Q: What surface of the target does this minibinder cover?

A: On the addiction module toxin RelE, it covers a strand near the N terminus, a neighbouring helix and the C-terminal helix. All the structures here are computed, and every verdict on binding is a prediction from a modelled interface, not a measurement.

Q: The target sequence is: MTHAITFIETTLFTRQIKQFATDDELSALQKVLIGSPEKGDLIQGTGGLRKIRMATGVRGKSGGARVIYFFATAEMIWLIMAWPKHVKDNLTAAEKAELRRLTKLLKGNVENELL

The starting binder, the current lead at the outset, is: DKDYFAKLFRVELYQSVLGPGRAVTWNPDGDKKTKEKYILPLSLLEKFLKETEEFREAVEKEKKNLSEEQKEYLLEKIDEIISKSKELIEELKQ

Predicted starting complex, target first:
């Protein structure tokens, strides 16, 4: 790794992730994405959002959670939303359309300074 | 225009990006630092507030496609978002 990578959480993601995952589990996911930022599957209709599974608790990956993220630049990954698999199966078409508008906003502002 | 609830979902998502969020930076040497806020430019926040206020007006004026109960729910949620957005803008102007 030759450069710093920043993970930016939406306030929605932060609230969701605290309900079902430990800080160590989140750090493990971040390490996976540092090594392979395109590992998650592209979600059609969202303008570049990806989904990836993360291990949570003792149930392993099959009982884990989904994380929605945006690989914005080589230095910046947005963590958008997360939920345990049993809570929500798929994004609706309406949700995907609104997420596409969000990614357009994020793409237009990748030049903005981090705090 | 007619999918007010999808528009509410969108403005809730934007609020979640525009508000103060947690950021974690991993440095090349393996050092990890938690840094607090990523805040988009003030001009974008002001544009978002204006758009959200326009959405509120459209909901308030809607006569055919919303029940009174639906209108009341939407206005309540939109007002919460407007209030939070104004607070953030005020903080950034100091």
């Amino acid at each position: 790794m030759t450069h710093a990578i920043t993970f930016i959480e939406t306030t929605l993601f932060t609230r969701q992730i605290k309900q079902f995952a430990t800080d160590d589990e989140l750090s493990a996911l971040q390490k996976v994405l540092i090594g392979s930022p395109e590992k998650g599957d592209l979600i059609q209709g969202t303008g570049g959002l990806r989904k990836i599974r993360m291990a949570t608790g003792v149930r392993g990956k099959s009982g884990g959670a989904r994380v929605i993220y945006f690989f914005a630049t080589a230095e910046m990954i947005w963590l958008i939303m997360a939920w345990p698999k049993h809570v929500k199966d798929n994004l609706t078409a309406a949700e995907k359309a609104e997420l596409r508008r969000l990614t357009k906003l994020l793409k237009g502002n990748v030049e903005n300074e981090l705090l | 225009d007619k999918d007010y609830f999808a528009k509410l979902f969108r403005v809730e998502l934007y609020q979640s990006v525009l508000g103060p969020g947690r950021a974690v930076t991993w440095n090349p040497d393996g050092d990890k630092k938690t840094k607090e806020k990523y805040i988009l430019p003030l001009s974008l926040l002001e544009k978002f507030l204006k758009e959200t206020e326009e959405f509120r007006e459209a909901v308030e004026k809607e006569k055919k496609n919303l029940s009174e109960e639906q209108k009341e729910y939407l206005l309540e949620k939109i007002d919460e978002i407007i209030s939070k957005s104004k607070e953030l803008i005020e903080e950034l102007k100091q």

What happens on changing binder leucine 40 to valine?

A: Leu40, in a loop, only grazes target Asn109. The mutant ranks about the same. Valine makes no lasting contact, so there is probably little to lose here.

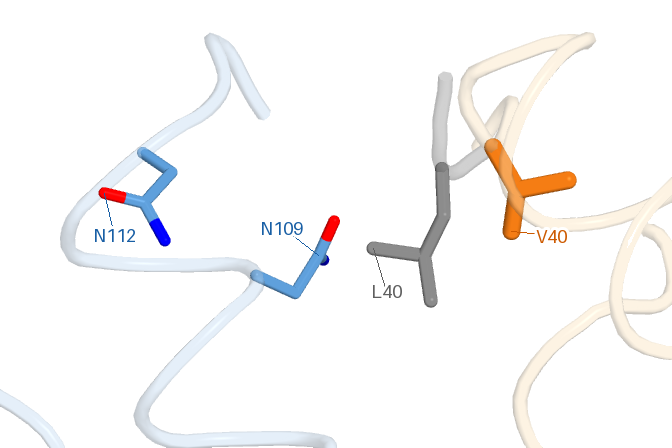
Leucine 40 to valine near target Asn109 and Asn112, with the old side chain gray, the new one orange and target residues blue. Dashes in these pictures mark polar contacts in a single prediction; only those that persist from model to model count as bonds in the text.

Q: And valine 17 to tyrosine?

A: Val17, in the binder's first helix, rests against target Trp78, Leu102 and Leu106. Predicted binding is essentially unchanged. Tyrosine keeps Trp78 and Leu102 and trades Leu106 for Thr10 and Ile80, apparently an even exchange.

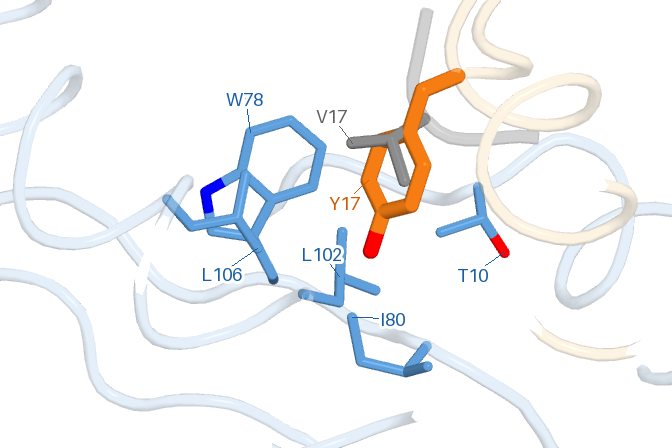
Valine 17 to tyrosine among target Thr10, Trp78, Ile80, Leu102 and Leu106.

Q: What about tryptophan 26 to leucine?

A: Trp26, on the binder's first strand, pairs its backbone with target Ile5, lies against Phe7, Ser27, Gln30, Lys31 and Ile34, and hydrogen-bonds to Gln30. The ranking holds about level. Leucine loses Ser27 and the bond to Gln30 but keeps the rest, suggesting that nonpolar packing matters more than that bond.

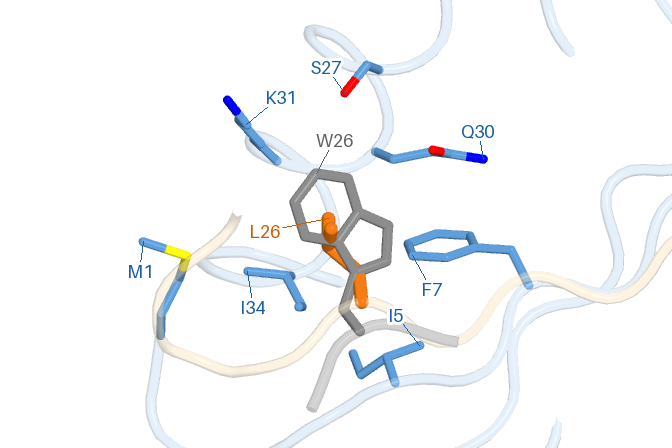
Tryptophan 26 to leucine beside target Phe7, Gln30, Lys31 and Ile34.

Q: How does leucine 13 to phenylalanine fare?

A: Leu13, in the first helix, touches target Leu99. The calculation has no clear preference. Phenylalanine meets target Glu98 instead, while binder Arg10 loses its salt bridge and other nearby contacts lapse, at no evident cost.

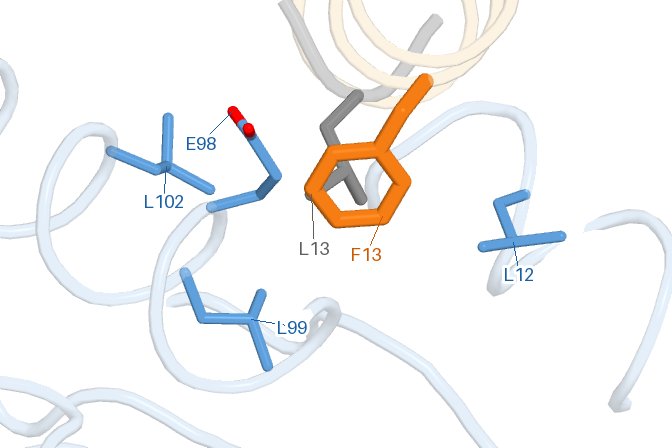
Leucine 13 to phenylalanine near target Glu98, Leu99 and Leu102.

Q: Suppose arginine 22 to phenylalanine comes with threonine 25 to valine?

A: Both sit on the first strand. Arg22 pairs its backbone with target Glu9 and forms a salt bridge to it, despite target Lys18 nearby; Thr25 hydrogen-bonds to target Thr6. This mutant is a far poorer predicted binder, with no reliable placement on the target. Losing polar interactions may be responsible, but the replacements cannot be separated.

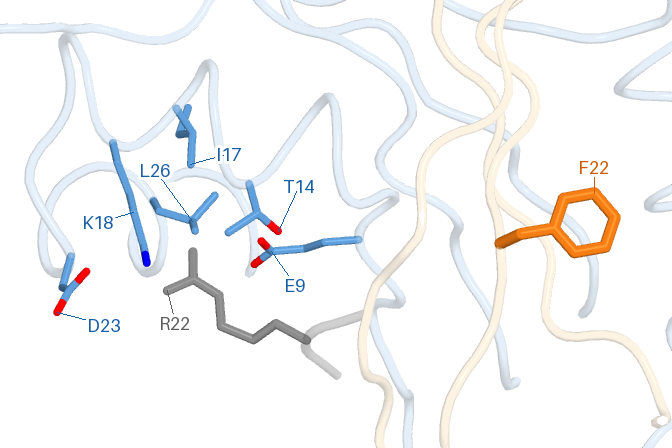
Arginine 22 to phenylalanine, overlaid on the earlier pose, near target Glu9 and Lys18.

Q: What does lysine 32 to aspartate do?

A: Lys32, on the second strand, hydrogen-bonds to target Ser27. The mutant is about equal by the score. Aspartate has no steady partner on the target, so that bond seems dispensable.

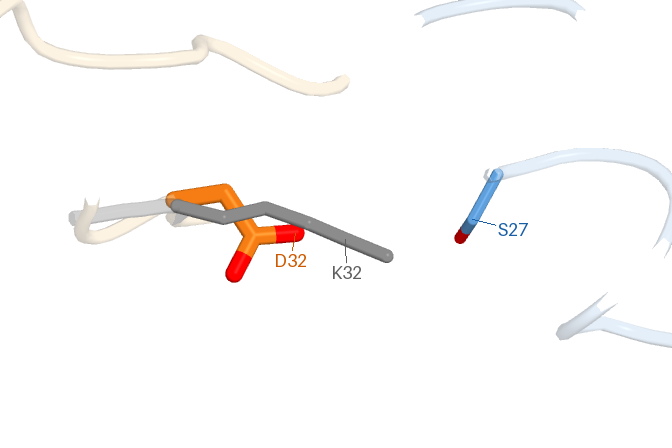
Lysine 32 to aspartate beside target Ser27.

Q: And tyrosine 14 to glutamine with arginine 22 to leucine?

A: Tyr14, in the first helix, leans on target Leu102 and Leu105, while Arg22 holds target Glu9. The calculation strongly disfavors the pair and finds no trustworthy bound arrangement. Reduced nonpolar packing, the missing charge or both could contribute.

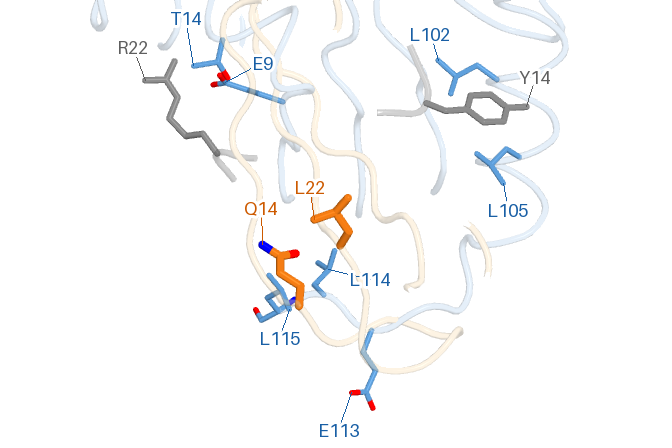
Tyrosine 14 to glutamine and arginine 22 to leucine, overlaid on the earlier pose, with target Glu9, Leu102 and Leu105.

Q: What about alanine 6 to tyrosine with arginine 22 to leucine?

A: Ala6, in the first helix, just brushes target Glu98, and Arg22 bridges to target Glu9. The mutant ranks far worse, and its position is uncertain. Leucine cannot form the salt bridge, though tyrosine's bulk might also interfere.

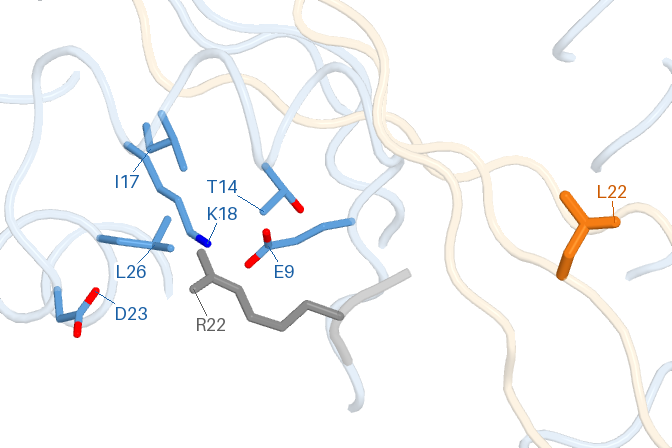
Arginine 22 to leucine, overlaid on the earlier pose, near target Glu9, Thr14 and Lys18.

Q: How does arginine 10 to aspartate compare?

A: Arg10, in the first helix, forms a salt bridge with target Glu98 and lies against the like-charged Arg101. The replacement is predicted to weaken binding. Aspartate makes no stable contact, and binder Phe9, Leu13 and Tyr14 each lose some packing. A short acidic side chain probably suits Glu98 poorly.

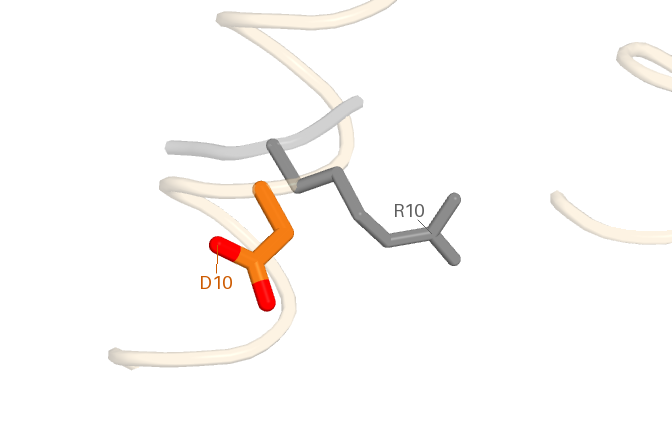
Arginine 10 to aspartate, with the old binder overlaid on the new pose and no target residue close enough to draw.

Q: And arginine 22 to methionine with tyrosine 38 to phenylalanine?

A: Arg22 pairs with target Glu9, and Tyr38, in a loop, touches target Ile8 and Trp78. The mutant is far inferior by the score and has no dependable pose. Methionine is long but uncharged, which again points toward the salt bridge without excluding a role for the tyrosine hydroxyl.

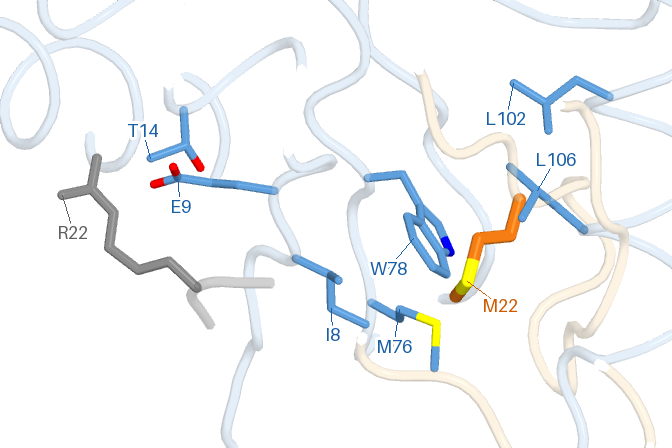
Arginine 22 to methionine, overlaid on the earlier pose, with target Ile8, Glu9 and Trp78.

Q: What if arginine 10 to aspartate accompanies proline 28 to glutamine?

A: Arg10 meets target Glu98 and Arg101; Pro28, in a loop, covers target Thr2, His3 and Ala4. This is a poorer predicted binder. Asp10 now bridges to Arg101, and Gln28 hydrogen-bonds to the Thr2 backbone but loses Ala4. The new polar contacts apparently fail to repay what is lost.

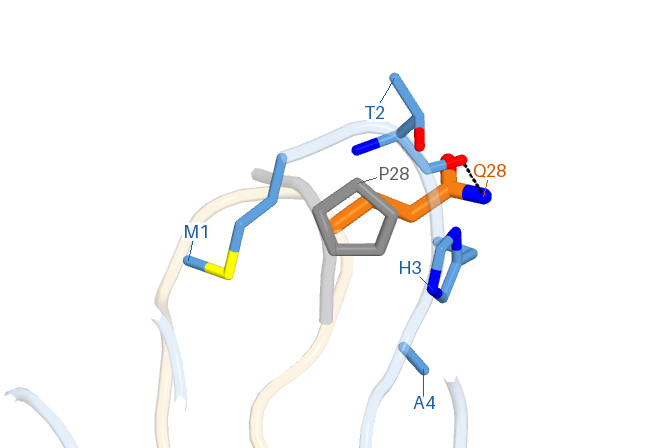
Proline 28 to glutamine beside target Met1, Thr2, His3 and Ala4.

Q: What about tyrosine 14 to phenylalanine with asparagine 27 to leucine?

A: Tyr14 rests on target Leu102 and Leu105, while Asn27, on the first strand, skims target Met1 and Ala4. The mutant ranks better and replaces the starting design as the current lead. Phe14 adds target Arg101, Leu114 and Leu115, and binder Arg10 and Val11 also reach Leu115; Leu27 only skims Ala4. Packing against the target's tail may help, but neither replacement is tested alone.

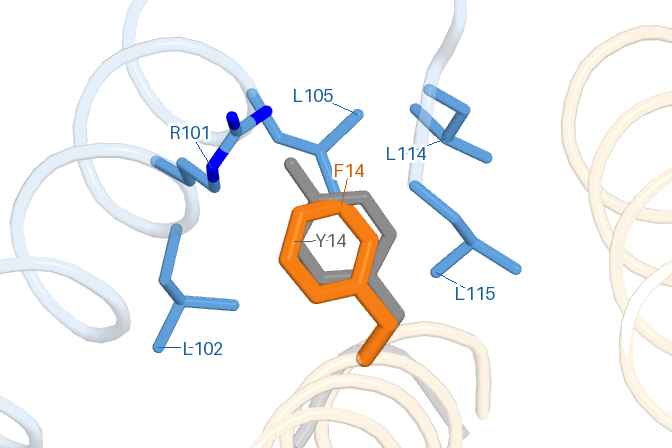
Tyrosine 14 to phenylalanine among target Arg101, Leu102, Leu105, Leu114 and Leu115.

Q: From that lead, how does tryptophan 26 to tyrosine fare?

A: Trp26 still spans target Phe7 and the helix from Ser27 to Ile34. The calculation disfavors the mutant. Tyrosine keeps the hydrogen bonds and gains target Met1 but loses Ser27 and Lys31. Since leucine is tolerated in the starting design, fit may matter more than aromaticity.

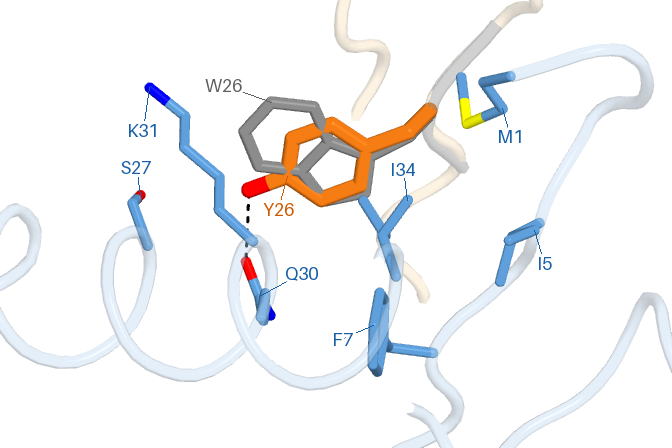
Tryptophan 26 to tyrosine near target Met1, Phe7, Gln30, Lys31 and Ile34.

Q: And tryptophan 26 to threonine?

A: The tryptophan covers that same patch around target Phe7 and Ile34. The replacement is predicted to weaken binding greatly. Threonine retains only Ile34 and the backbone bond to target Ile5, and is probably too small and polar to fill the site.

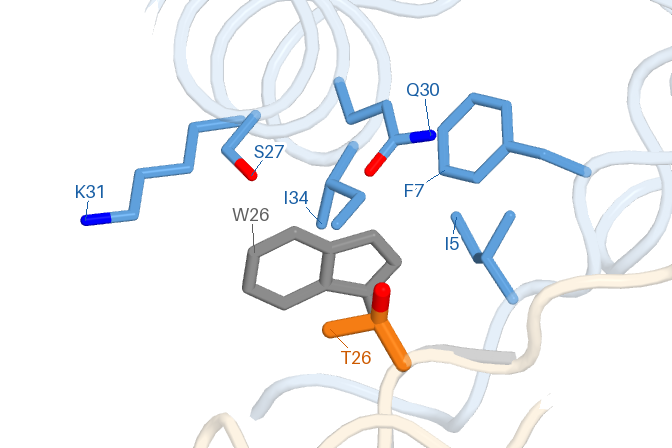
Tryptophan 26 to threonine beside target Ile5, Phe7, Gln30 and Ile34.

Q: What does phenylalanine 48 to tryptophan do?

A: Phe48, in the second helix, touches target Leu115. The mutant ranks worse. Tryptophan finds no lasting contact, and binder Arg10, Val11 and Phe14 lose contacts with the target's tail, perhaps because the larger ring disturbs it.

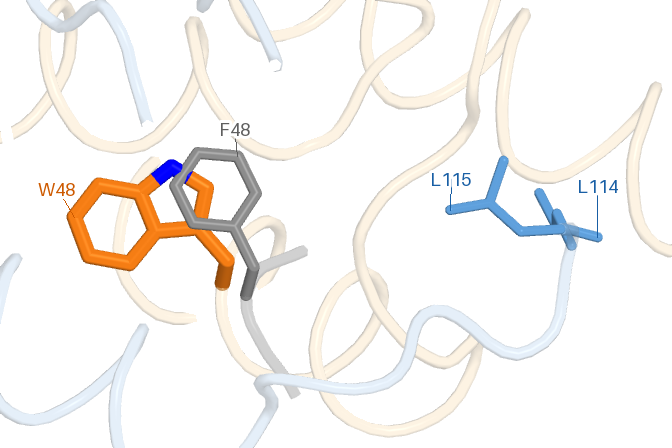
Phenylalanine 48 to tryptophan near target Leu114 and Leu115.

Q: How about valine 17 to isoleucine?

A: In the current lead, Val17 nestles among target Thr10, Trp78, Leu102 and Leu106. The mutant is inferior by the score. Isoleucine keeps only Thr10 and Leu102. Shape is a likelier cause than size, given the earlier tolerance of tyrosine.

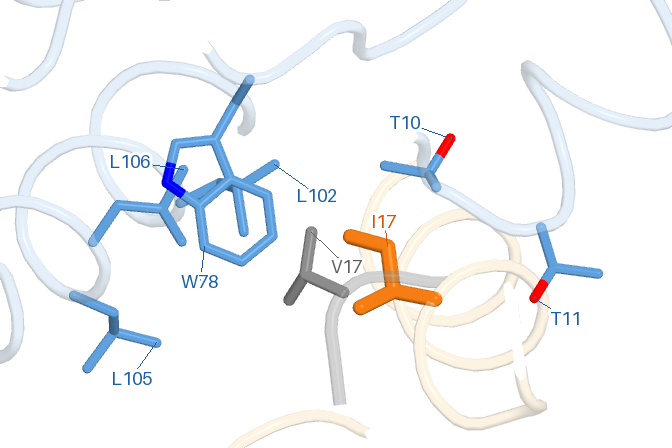
Valine 17 to isoleucine among target Thr10, Trp78, Leu102 and Leu106.

Q: And alanine 23 to valine?

A: Ala23, on the first strand, lightly touches target Thr6, Phe7 and Ile8. The mutant is a better predicted binder and becomes the current lead. Valine's contacts remain just as light, while binder Ile39 takes over target Ile8 and Trp78 from Tyr38, and Leu40 reaches target Leu105. The benefit may therefore be indirect.

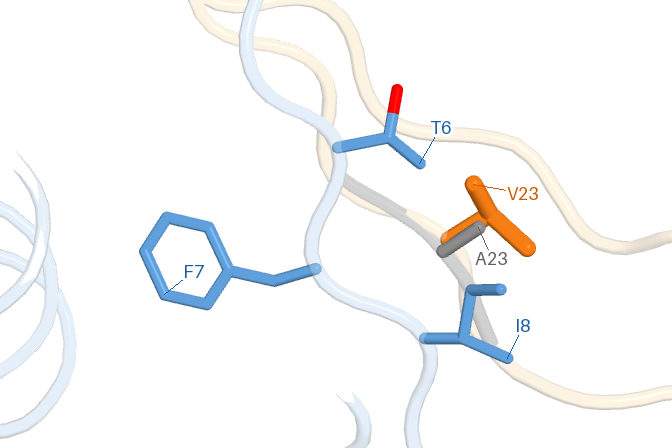
Alanine 23 to valine beside target Thr6, Phe7 and Ile8.

Q: What about phenylalanine 14 to leucine?

A: Phe14 lies against target Arg101, Leu102, Leu105, Leu114 and Leu115. The calculation favors the mutant, making it the current lead. Leu14 has no steady target contact, so its own contacts do not explain the gain. Binder Phe9 picks up target Met81 and Leu99, and Glu12 reaches target Leu12, suggesting that the helix settles differently.

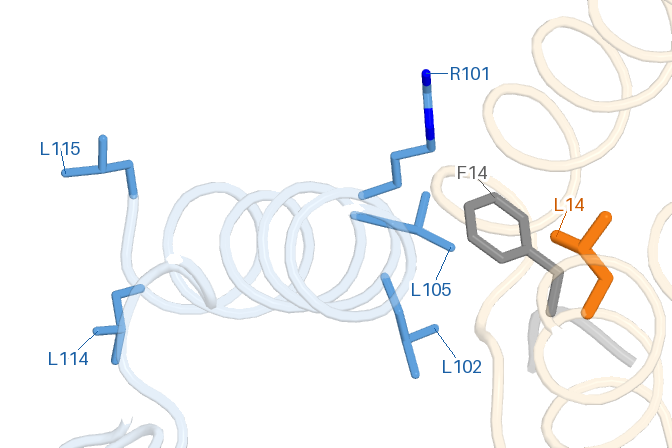
Phenylalanine 14 to leucine near target Arg101, Leu102, Leu105, Leu114 and Leu115.

Q: Which design is best overall?

A: That last lead, which ranks far better than the start and has a confidently predicted interface. It carries tyrosine 14 to leucine, by way of phenylalanine, along with alanine 23 to valine and asparagine 27 to leucine.

Its sequence is: DKDYFAKLFRVELLQSVLGPGRVVTWLPDGDKKTKEKYILPLSLLEKFLKETEEFREAVEKEKKNLSEEQKEYLLEKIDEIISKSKELIEELKQ

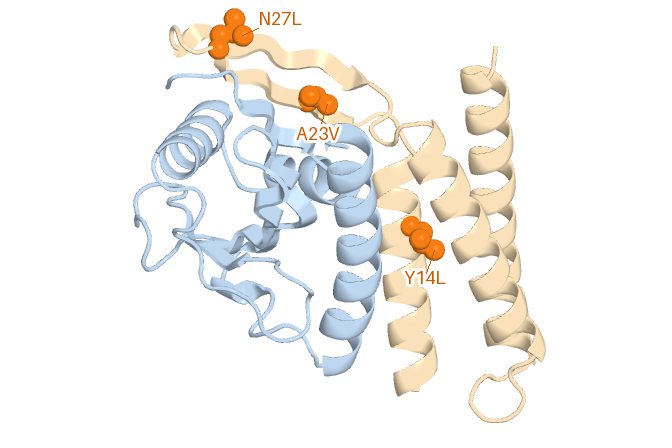
The final complex, with the target pale blue, the binder pale orange and side chains that differ from the start as orange spheres.

Q: What does this target want from a binder?

A: The predictions favor a strand whose positions 22, 24 and 26 pair with the backbone of target Glu9, Phe7 and Ile5. Position 26 wants a sizeable nonpolar side chain: tryptophan, or leucine at least in the starting design. Arg22 is worth keeping opposite Glu9, since every mutant lacking it ranks far worse, although each also carries another replacement.

Against the target's C-terminal helix, they favor nonpolar Phe9, Leu13 and Val17, with Arg10 facing target Glu98, and Leu44 and Phe48 on target Leu105. Binder Leu14 and Val23 are preferred despite little direct contact. The calculations argue against aspartate at 10, isoleucine at 17, tyrosine or threonine at 26, and tryptophan at 48.